The target is a transcriptional regulator from Kozakia baliensis, or possibly one domain of it.

Target sequence: MDHIDFALLRALQNDASLSQRELAEIVGLSQNACWRRLHALRESGVIKNQTIKLDAKMIGLGLTIFVLIKTRQHSKDWQKKFRESVITIPNVIDFHRLAGDYDYLLKIIVADMNDFDKIYQTMISKVEIDTVTSYISMEEIENNRNIPI

The starting design is a helical minibinder of 75 residues: GSLEEEFAKAKEEILAELRAAKSLEEMNSLFDEMYKEFEEAVAKLGEDAEEVFADFKEFTRIFFRLYYEKRRREQ

Structure prediction before any mutation:
Amino acid sequence: MDHIDFALLRALQNDASLSQRELAEIVGLSQNACWRRLHALRESGVIKNQTIKLDAKMIGLGLTIFVLIKTRQHSKDWQKKFRESVITIPNVIDFHRLAGDYDYLLKIIVADMNDFDKIYQTMISKVEIDTVTSYISMEEIENNRNIPI
Amino acid sequence: GSLEEEFAKAKEEILAELRAAKSLEEMNSLFDEMYKEFEEAVAKLGEDAEEVFADFKEFTRIFFRLYYEKRRREQ
């Protein structure tokens, strides 16, 4: 990637509604040259997809819970079952395997604690978990900012 | 101020109910009540909500300790 590719990516991260014509003008390219660069960036996977951001609280999912999970189970079978269980739960909007004292981190959005409880029961229905620690997001200071380039 | 004192009083009352709760469903409803009180207090106090944040942190720590203890017993 060169400085022109980074300029296109910066413009798109700031305003993905920009047309190919507008992007070409911003970076000083013909429309065809701009299209080829954008196509290559999409093909490479640097541009993953284009979506919109929503305010979860305004749509009724105003309780955000971070869950740290520790397991003594390290088999590939346990990991597969756990991952498949969690992936089926749309309220889990972030899911990471960790290196450290805990093994997994989940970010869960729900309307209330009863909904969280149902999600937790689903997560543990097919696997054993050793330790679970949960935190409430009291204040969302920053969330999903642009990648600095 | 009086909003902070009212929240602290609500916290202690709900904690007492939480310790006496017989079911996870009751415990979860008490959390939701406390969270609603928390959101209302923060909305009114704005930048002056630090005592409310501290009280809610304490409540949340106690709640999840009891919640996961009860969940482990019912597994």

The site on the target combines a helical face (Met113, Asn114, Phe116, Asp117, Tyr120, Gln121, Ile124), strand residues (Leu63, Val132, Ser134, Ile136) and loop residues (Gly62, Asp112, Met138, Glu139). The binder meets it with its second and third helices. All substitutions are in the binder, and residues numbered above 75 belong to the target.

Structures and outcomes alike are computed, so each verdict reflects a predicted interface score and no measurement. Each candidate is made from, and compared with, the best design so far, called the template.

Candidate 1 changes lysine 57 to alanine and arginine 71 to glycine, and is far inferior by the score. On the third helix, Ala57 still touches target Met138, but Gly71 gives up a salt bridge to Asp117 and packing against Tyr120 and Gln121. That loss, along with glycine's tendency to destabilize helices, is the likelier cause.

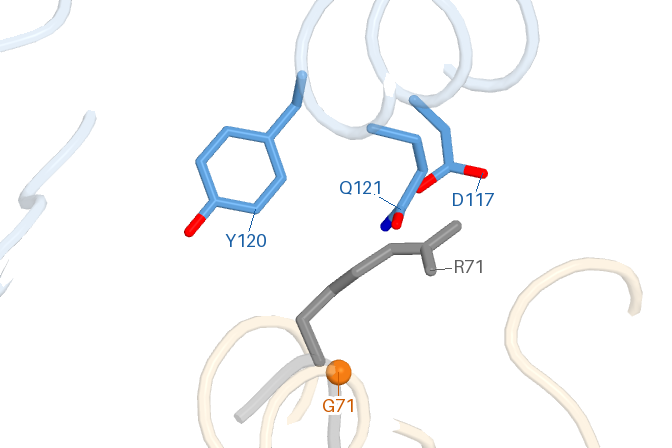
Arginine 71 to glycine, with the old side chain in gray, the new residue in orange and target Asp117, Tyr120 and Gln121 in blue. These views use one predicted model apiece and draw its polar contacts as dashes; a bond that most other predictions lack is treated as absent in the text.

Candidate 2, phenylalanine 31 to tyrosine with aspartate 32 to arginine, is predicted to weaken binding greatly. On the second helix, Arg32 pairs with target Asp112 but drops the hydrogen bond to the Met113 backbone. Tyr31 loses target Leu63 and brings a hydroxyl among nonpolar residues. The new salt bridge apparently cannot offset these costs.

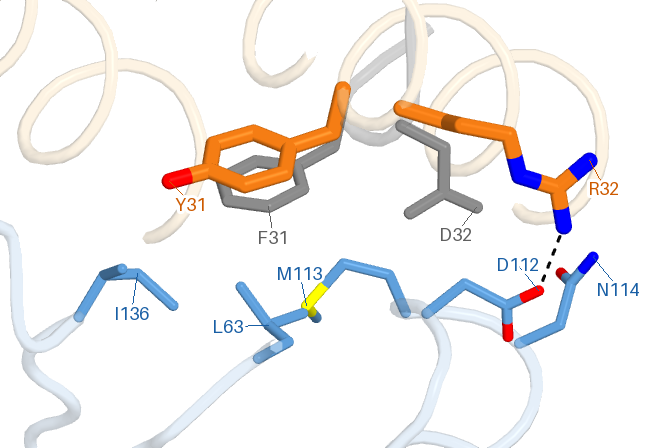
Phenylalanine 31 to tyrosine and aspartate 32 to arginine, with target Leu63, Asp112, Met113 and Ile136.

Candidate 3 changes asparagine 28 to leucine and phenylalanine 53 to arginine, and is expected to enhance affinity. Leu28 gives up a hydrogen bond to target Asn114 but extends its packing from Met113 and Asn114 to Asp117. Arg53 stays against Met138 and adds a salt bridge to Glu139. Either could help, and both enter the template.

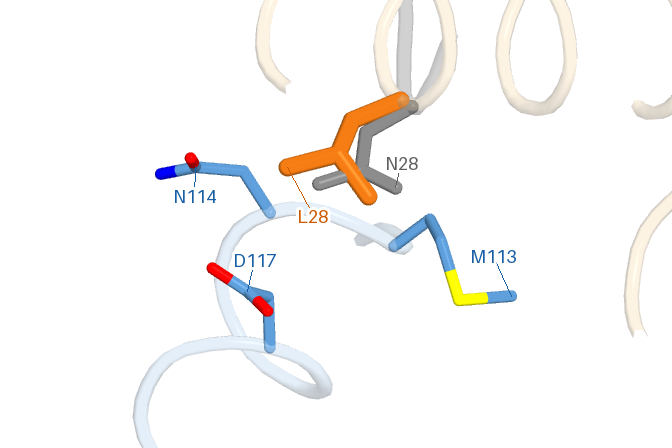
Asparagine 28 to leucine, beside target Met113, Asn114 and Asp117.

Candidate 4, tyrosine 35 to histidine with arginine 53 to phenylalanine, is about level by the score. His35 keeps target Leu63 but loses the hydrogen bond to the backbone of target Gly62, and Phe53 loses the Glu139 salt bridge. Neither polar contact seems essential. The template stays as it is.

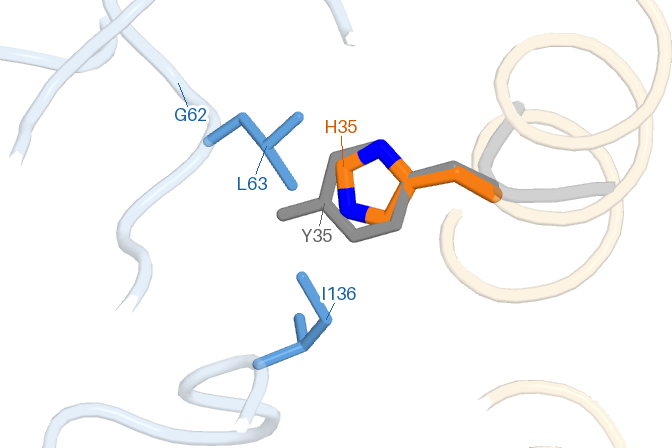
Tyrosine 35 to histidine, near target Gly62, Leu63 and Ile136.

Candidate 5 changes leucine 28 to arginine and threonine 60 to tryptophan, and is expected to reduce affinity sharply. Arg28 forms a salt bridge with target Asp117, and Trp60 hydrogen-bonds to the Ser134 backbone. However, binder Phe64 loses Met113 and Ile136, which suggests that the bulky tryptophan, one turn away, displaces useful hydrophobic packing.

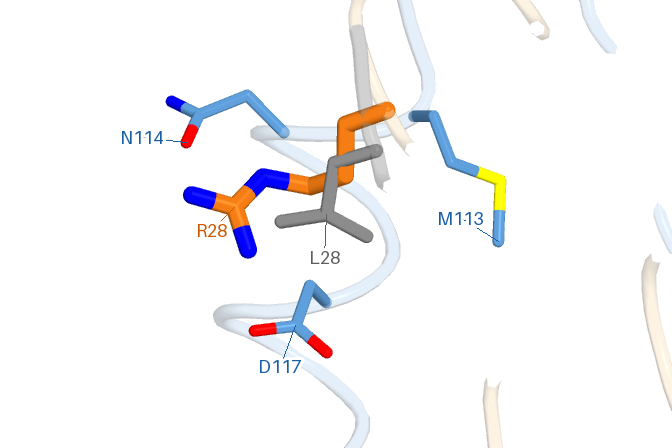
Leucine 28 to arginine, with target Met113, Asn114 and Asp117.

Candidate 6, phenylalanine 31 to methionine with tyrosine 68 to isoleucine, is inferior by the score. Met31 no longer meets target Leu63. Tyr68 spans from Tyr120 to Val132 and Ser134 and hydrogen-bonds to the serine, whereas Ile68 retains only Tyr120. Both rings appear to cover surface that their replacements miss.

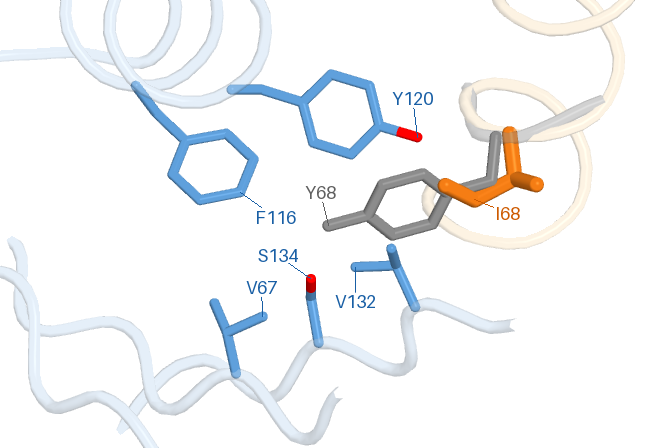
Tyrosine 68 to isoleucine, among target Tyr120, Val132 and Ser134.

In candidate 7, glutamate 39 to methionine and tyrosine 67 to tryptophan are together predicted to weaken binding. Met39 only grazes target Lys57, where glutamate makes a salt bridge. Trp67 still hydrogen-bonds to Asp117 but no longer packs against it, and binder Tyr68 loses its packing with Ser134. The missing charge or the larger ring could be responsible.

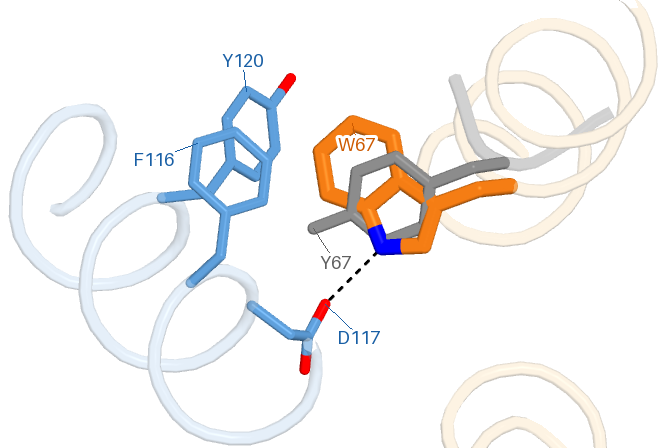
Tyrosine 67 to tryptophan, beside target Phe116, Asp117 and Tyr120.

Candidate 8 changes phenylalanine 64 to glutamate and tyrosine 68 to lysine, and is far inferior by the score. The binder cannot be placed reliably, so its new contacts are unknown. Charged side chains probably suit neither the Met113 and Ile136 surface under Phe64 nor the Tyr120 and Val132 surface under Tyr68.

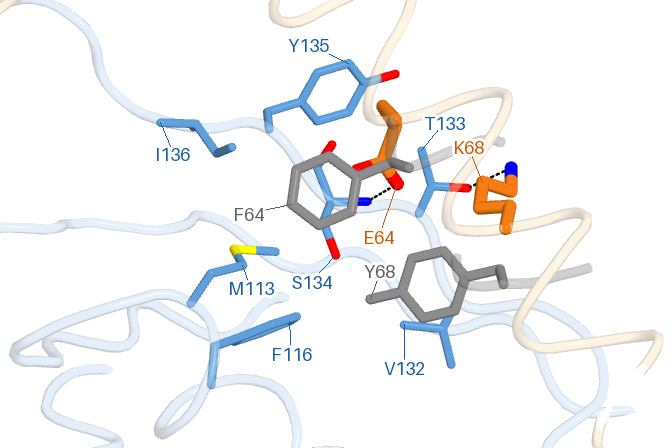
Phenylalanine 64 to glutamate and tyrosine 68 to lysine, with target Met113, Val132, Ser134 and Ile136.

Candidate 9, phenylalanine 56 to tyrosine with arginine 71 to glutamate, is expected to reduce affinity. Tyr56 keeps target Met138 but loses Ile136. Glu71 touches Tyr120 and hydrogen-bonds to Gln121, yet puts a negative charge beside Asp117, probably turning attraction into repulsion. The contacts of binder Phe38 with Met138 and Arg53 with Glu139 also disappear.

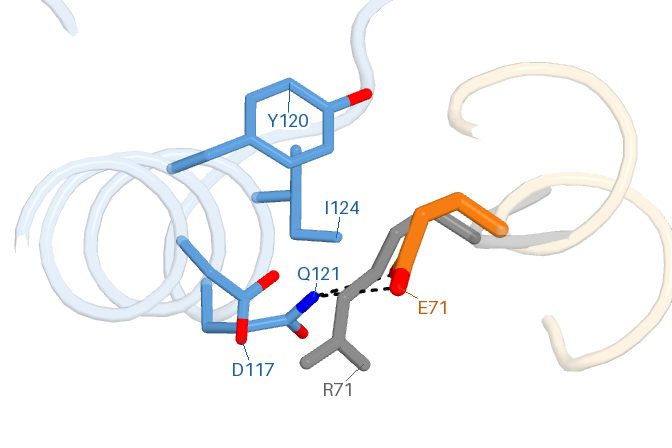
Arginine 71 to glutamate, near target Asp117, Tyr120, Gln121 and Ile124.

Candidate 10 changes glutamate 17 to alanine and arginine 53 to tyrosine, leaving predicted binding essentially unchanged. Position 17, on the first helix, makes no consistent target contact with either residue. Tyr53 rests on Met138 without the Glu139 salt bridge, again suggesting that the bridge is dispensable. Neither substitution is kept.

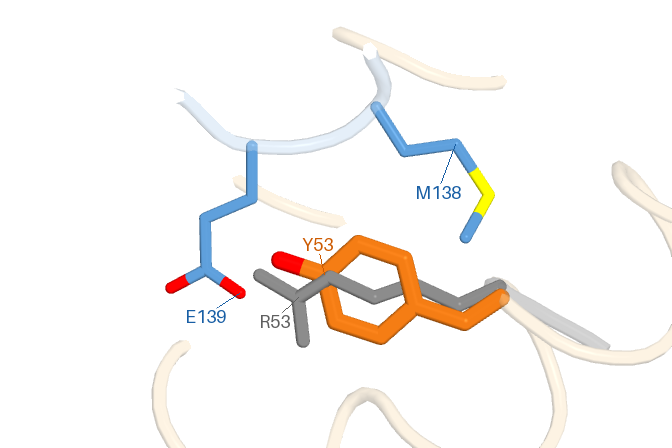
Arginine 53 to tyrosine, beside target Met138 and Glu139.

Candidate 11, threonine 60 to valine with tyrosine 68 to glutamine, is predicted to weaken binding. Val60 sits on target Ile136 as threonine does. Gln68 hydrogen-bonds to Tyr120 but leaves Val132 and Ser134, and binder Phe64 loses Met113. The missing ring at 68 is the more plausible cause.

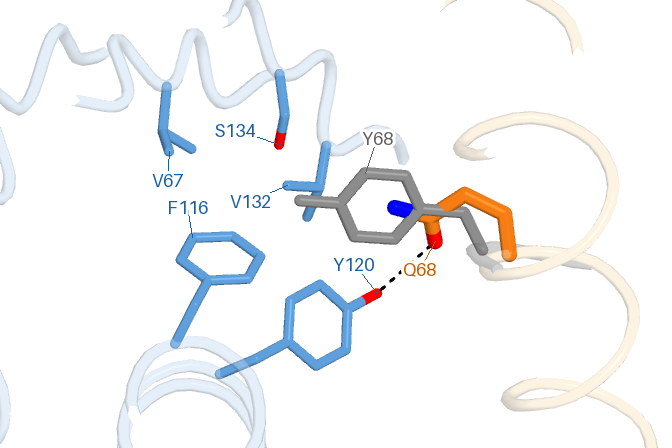
Tyrosine 68 to glutamine, with target Tyr120, Val132 and Ser134.

Candidate 12 combines tyrosine 35 to glutamate with tyrosine 68 to glutamine, and is far inferior by the score. Gln68 again engages only target Tyr120, while Glu35 loses the bond to target Gly62 and scarcely reaches target Leu63. Since histidine keeps that leucine contact and appears tolerated, ring packing at 35 may matter more than the hydrogen bond.

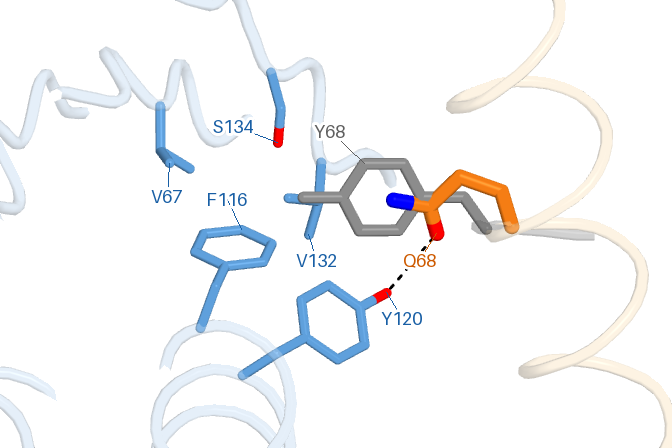
Tyrosine 68 to glutamine, among target Phe116, Tyr120, Val132 and Ser134.

In candidate 13, arginine 53 to tyrosine and tyrosine 68 to phenylalanine are expected to reduce affinity. Tyr53 lacks the Glu139 salt bridge, as it does without evident cost in candidate 10. Phe68 keeps the tyrosine's packing partners but cannot hydrogen-bond to target Ser134, so the hydroxyl at 68 probably contributes in its own right.

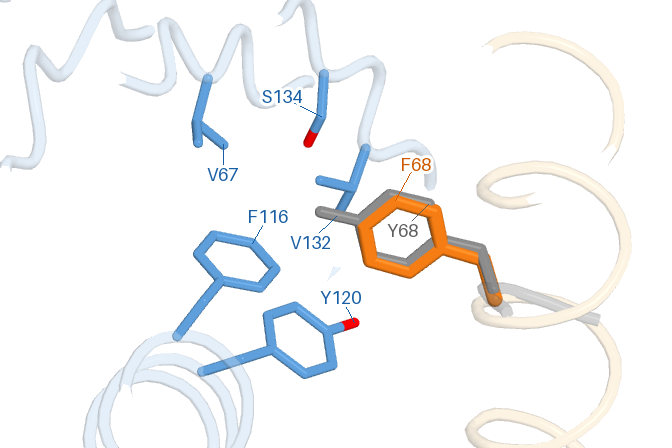
Tyrosine 68 to phenylalanine, near target Tyr120, Val132 and Ser134.

Candidate 14, tyrosine 67 to leucine with glutamine 75 to leucine, is predicted to weaken binding greatly. Neither leucine holds a stable contact: position 67 loses target Phe116, Asp117 and Tyr120, and the binder's last residue loses Ile124. Binder Tyr68 and Arg71 also shed packing, suggesting that this whole end of the interface loosens.

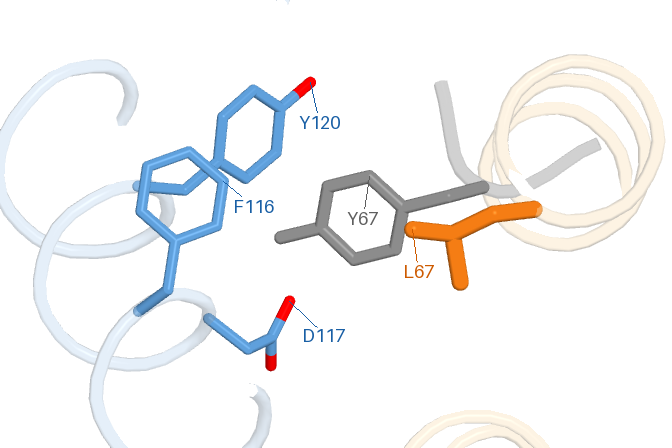
Tyrosine 67 to leucine, with target Phe116, Asp117 and Tyr120.

Candidate 15, leucine 24 to valine with aspartate 32 to asparagine, is superior by the score. Position 24 only brushes target Asp117 before and after. Asn32 preserves the hydrogen bond to the Met113 backbone, adds one to Asn114 and removes a negative charge beside Asp112. That is the likelier source of the gain, although neither substitution is tested alone. Both join the template.

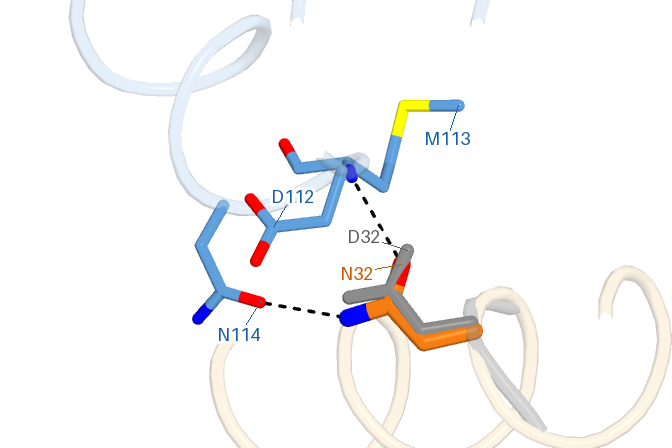
Aspartate 32 to asparagine, beside target Asp112, Met113 and Asn114.

Candidate 16 changes leucine 28 to asparagine and tyrosine 67 to serine, and is expected to reduce affinity sharply. Asn28 retains only target Met113, and Ser67 seems too short to reach Asp117 or Tyr120. Binder Tyr68 also loses Tyr120, Val132 and its hydrogen bond to Ser134, so Tyr67 may help to seat its neighbor.

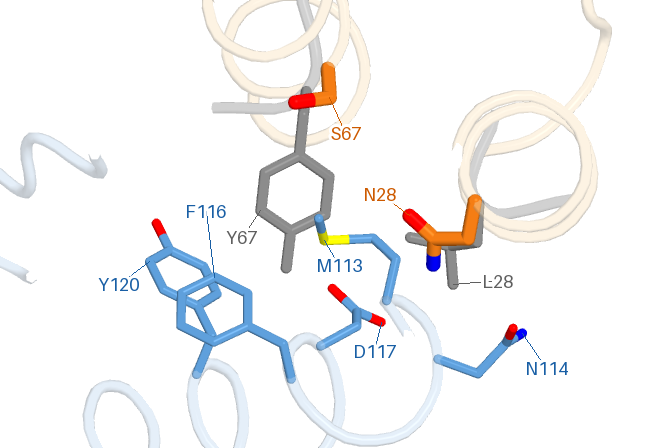
Leucine 28 to asparagine and tyrosine 67 to serine, with target Met113, Asn114, Asp117 and Tyr120.

Candidate 17, tyrosine 68 to serine with arginine 71 to aspartate, is far inferior by the score. Ser68 makes no lasting contact. Asp71 hydrogen-bonds to target Tyr120 and Gln121 but forfeits the Asp117 salt bridge, while binder Phe64 loses Met113 and Gln75 loses Ile124. The new bonds seem a poor exchange for the ring and the charge pair.

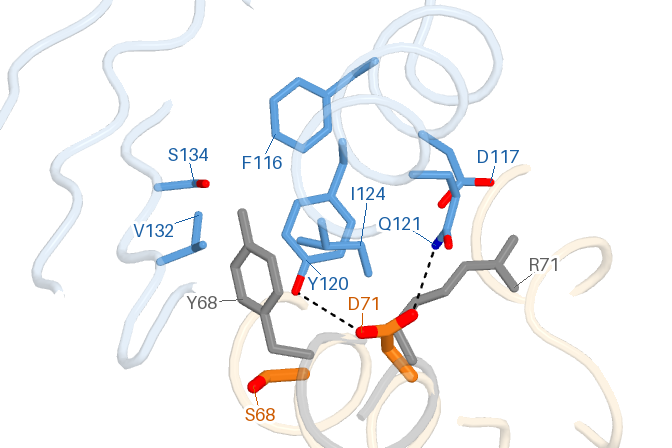
Tyrosine 68 to serine and arginine 71 to aspartate, with target Asp117, Tyr120, Gln121, Val132 and Ser134.

Candidate 18 changes leucine 28 to isoleucine and phenylalanine 38 to arginine, and is predicted to weaken binding. Ile28 has the same partners as leucine, so its contacts do not explain the result. Arg38 trades packing against target Met138 for a hydrogen bond to its backbone, while binder Phe31 loses target Leu63 and Arg53 loses Glu139. Reduced hydrophobic packing is a plausible cause.

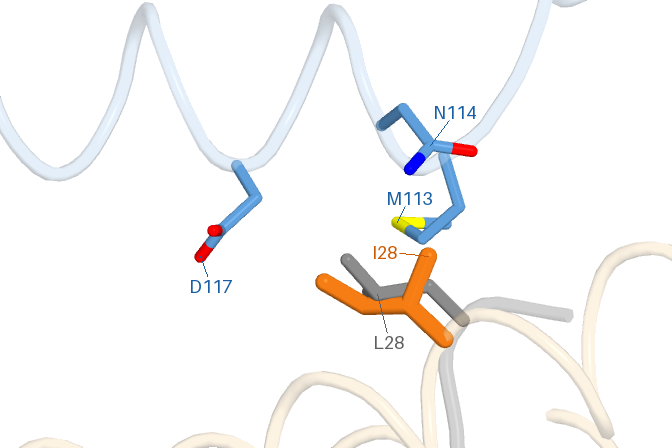
Leucine 28 to isoleucine, near target Met113, Asn114 and Asp117.

The best design is candidate 15, which is far superior to the start by the score and has a confidently predicted interface. It carries leucine 24 to valine, asparagine 28 to leucine, aspartate 32 to asparagine and phenylalanine 53 to arginine.

Final sequence: GSLEEEFAKAKEEILAELRAAKSVEEMLSLFNEMYKEFEEAVAKLGEDAEEVRADFKEFTRIFFRLYYEKRRREQ

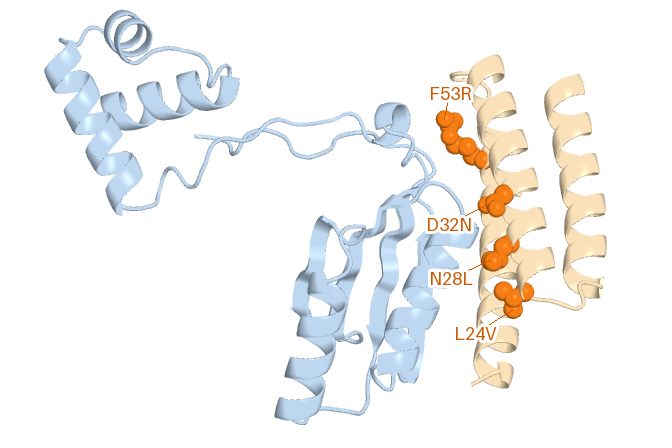
The final complex, with the target in pale blue, the binder in pale orange and the side chains that differ from the start as orange spheres.

The predictions favor a binder that covers target Leu63, Met113, Ile136 and Met138 with aromatic side chains: phenylalanines at 31, 38, 56 and 64, and tyrosine or histidine at 35. Beside these they favor leucine at 28 and a neutral asparagine at 32, which can bond to the Met113 backbone without repelling Asp112. Toward the end of the third helix, they favor Tyr67 and Arg71 against target Asp117 and Tyr120, and Tyr68 with both its ring and its hydroxyl for Ser134. Binder position 53 appears permissive, accepting arginine, phenylalanine or tyrosine against Met138.

Because substitutions come in pairs, these individual preferences are inferences. With that caution, the predictions argue against acidic residues at 35 or 71, smaller side chains at 67 or 68, tryptophan at 60, and charges in place of the interface phenylalanines. They also discourage gaining a salt bridge or hydrogen bond at the expense of the aromatic packing.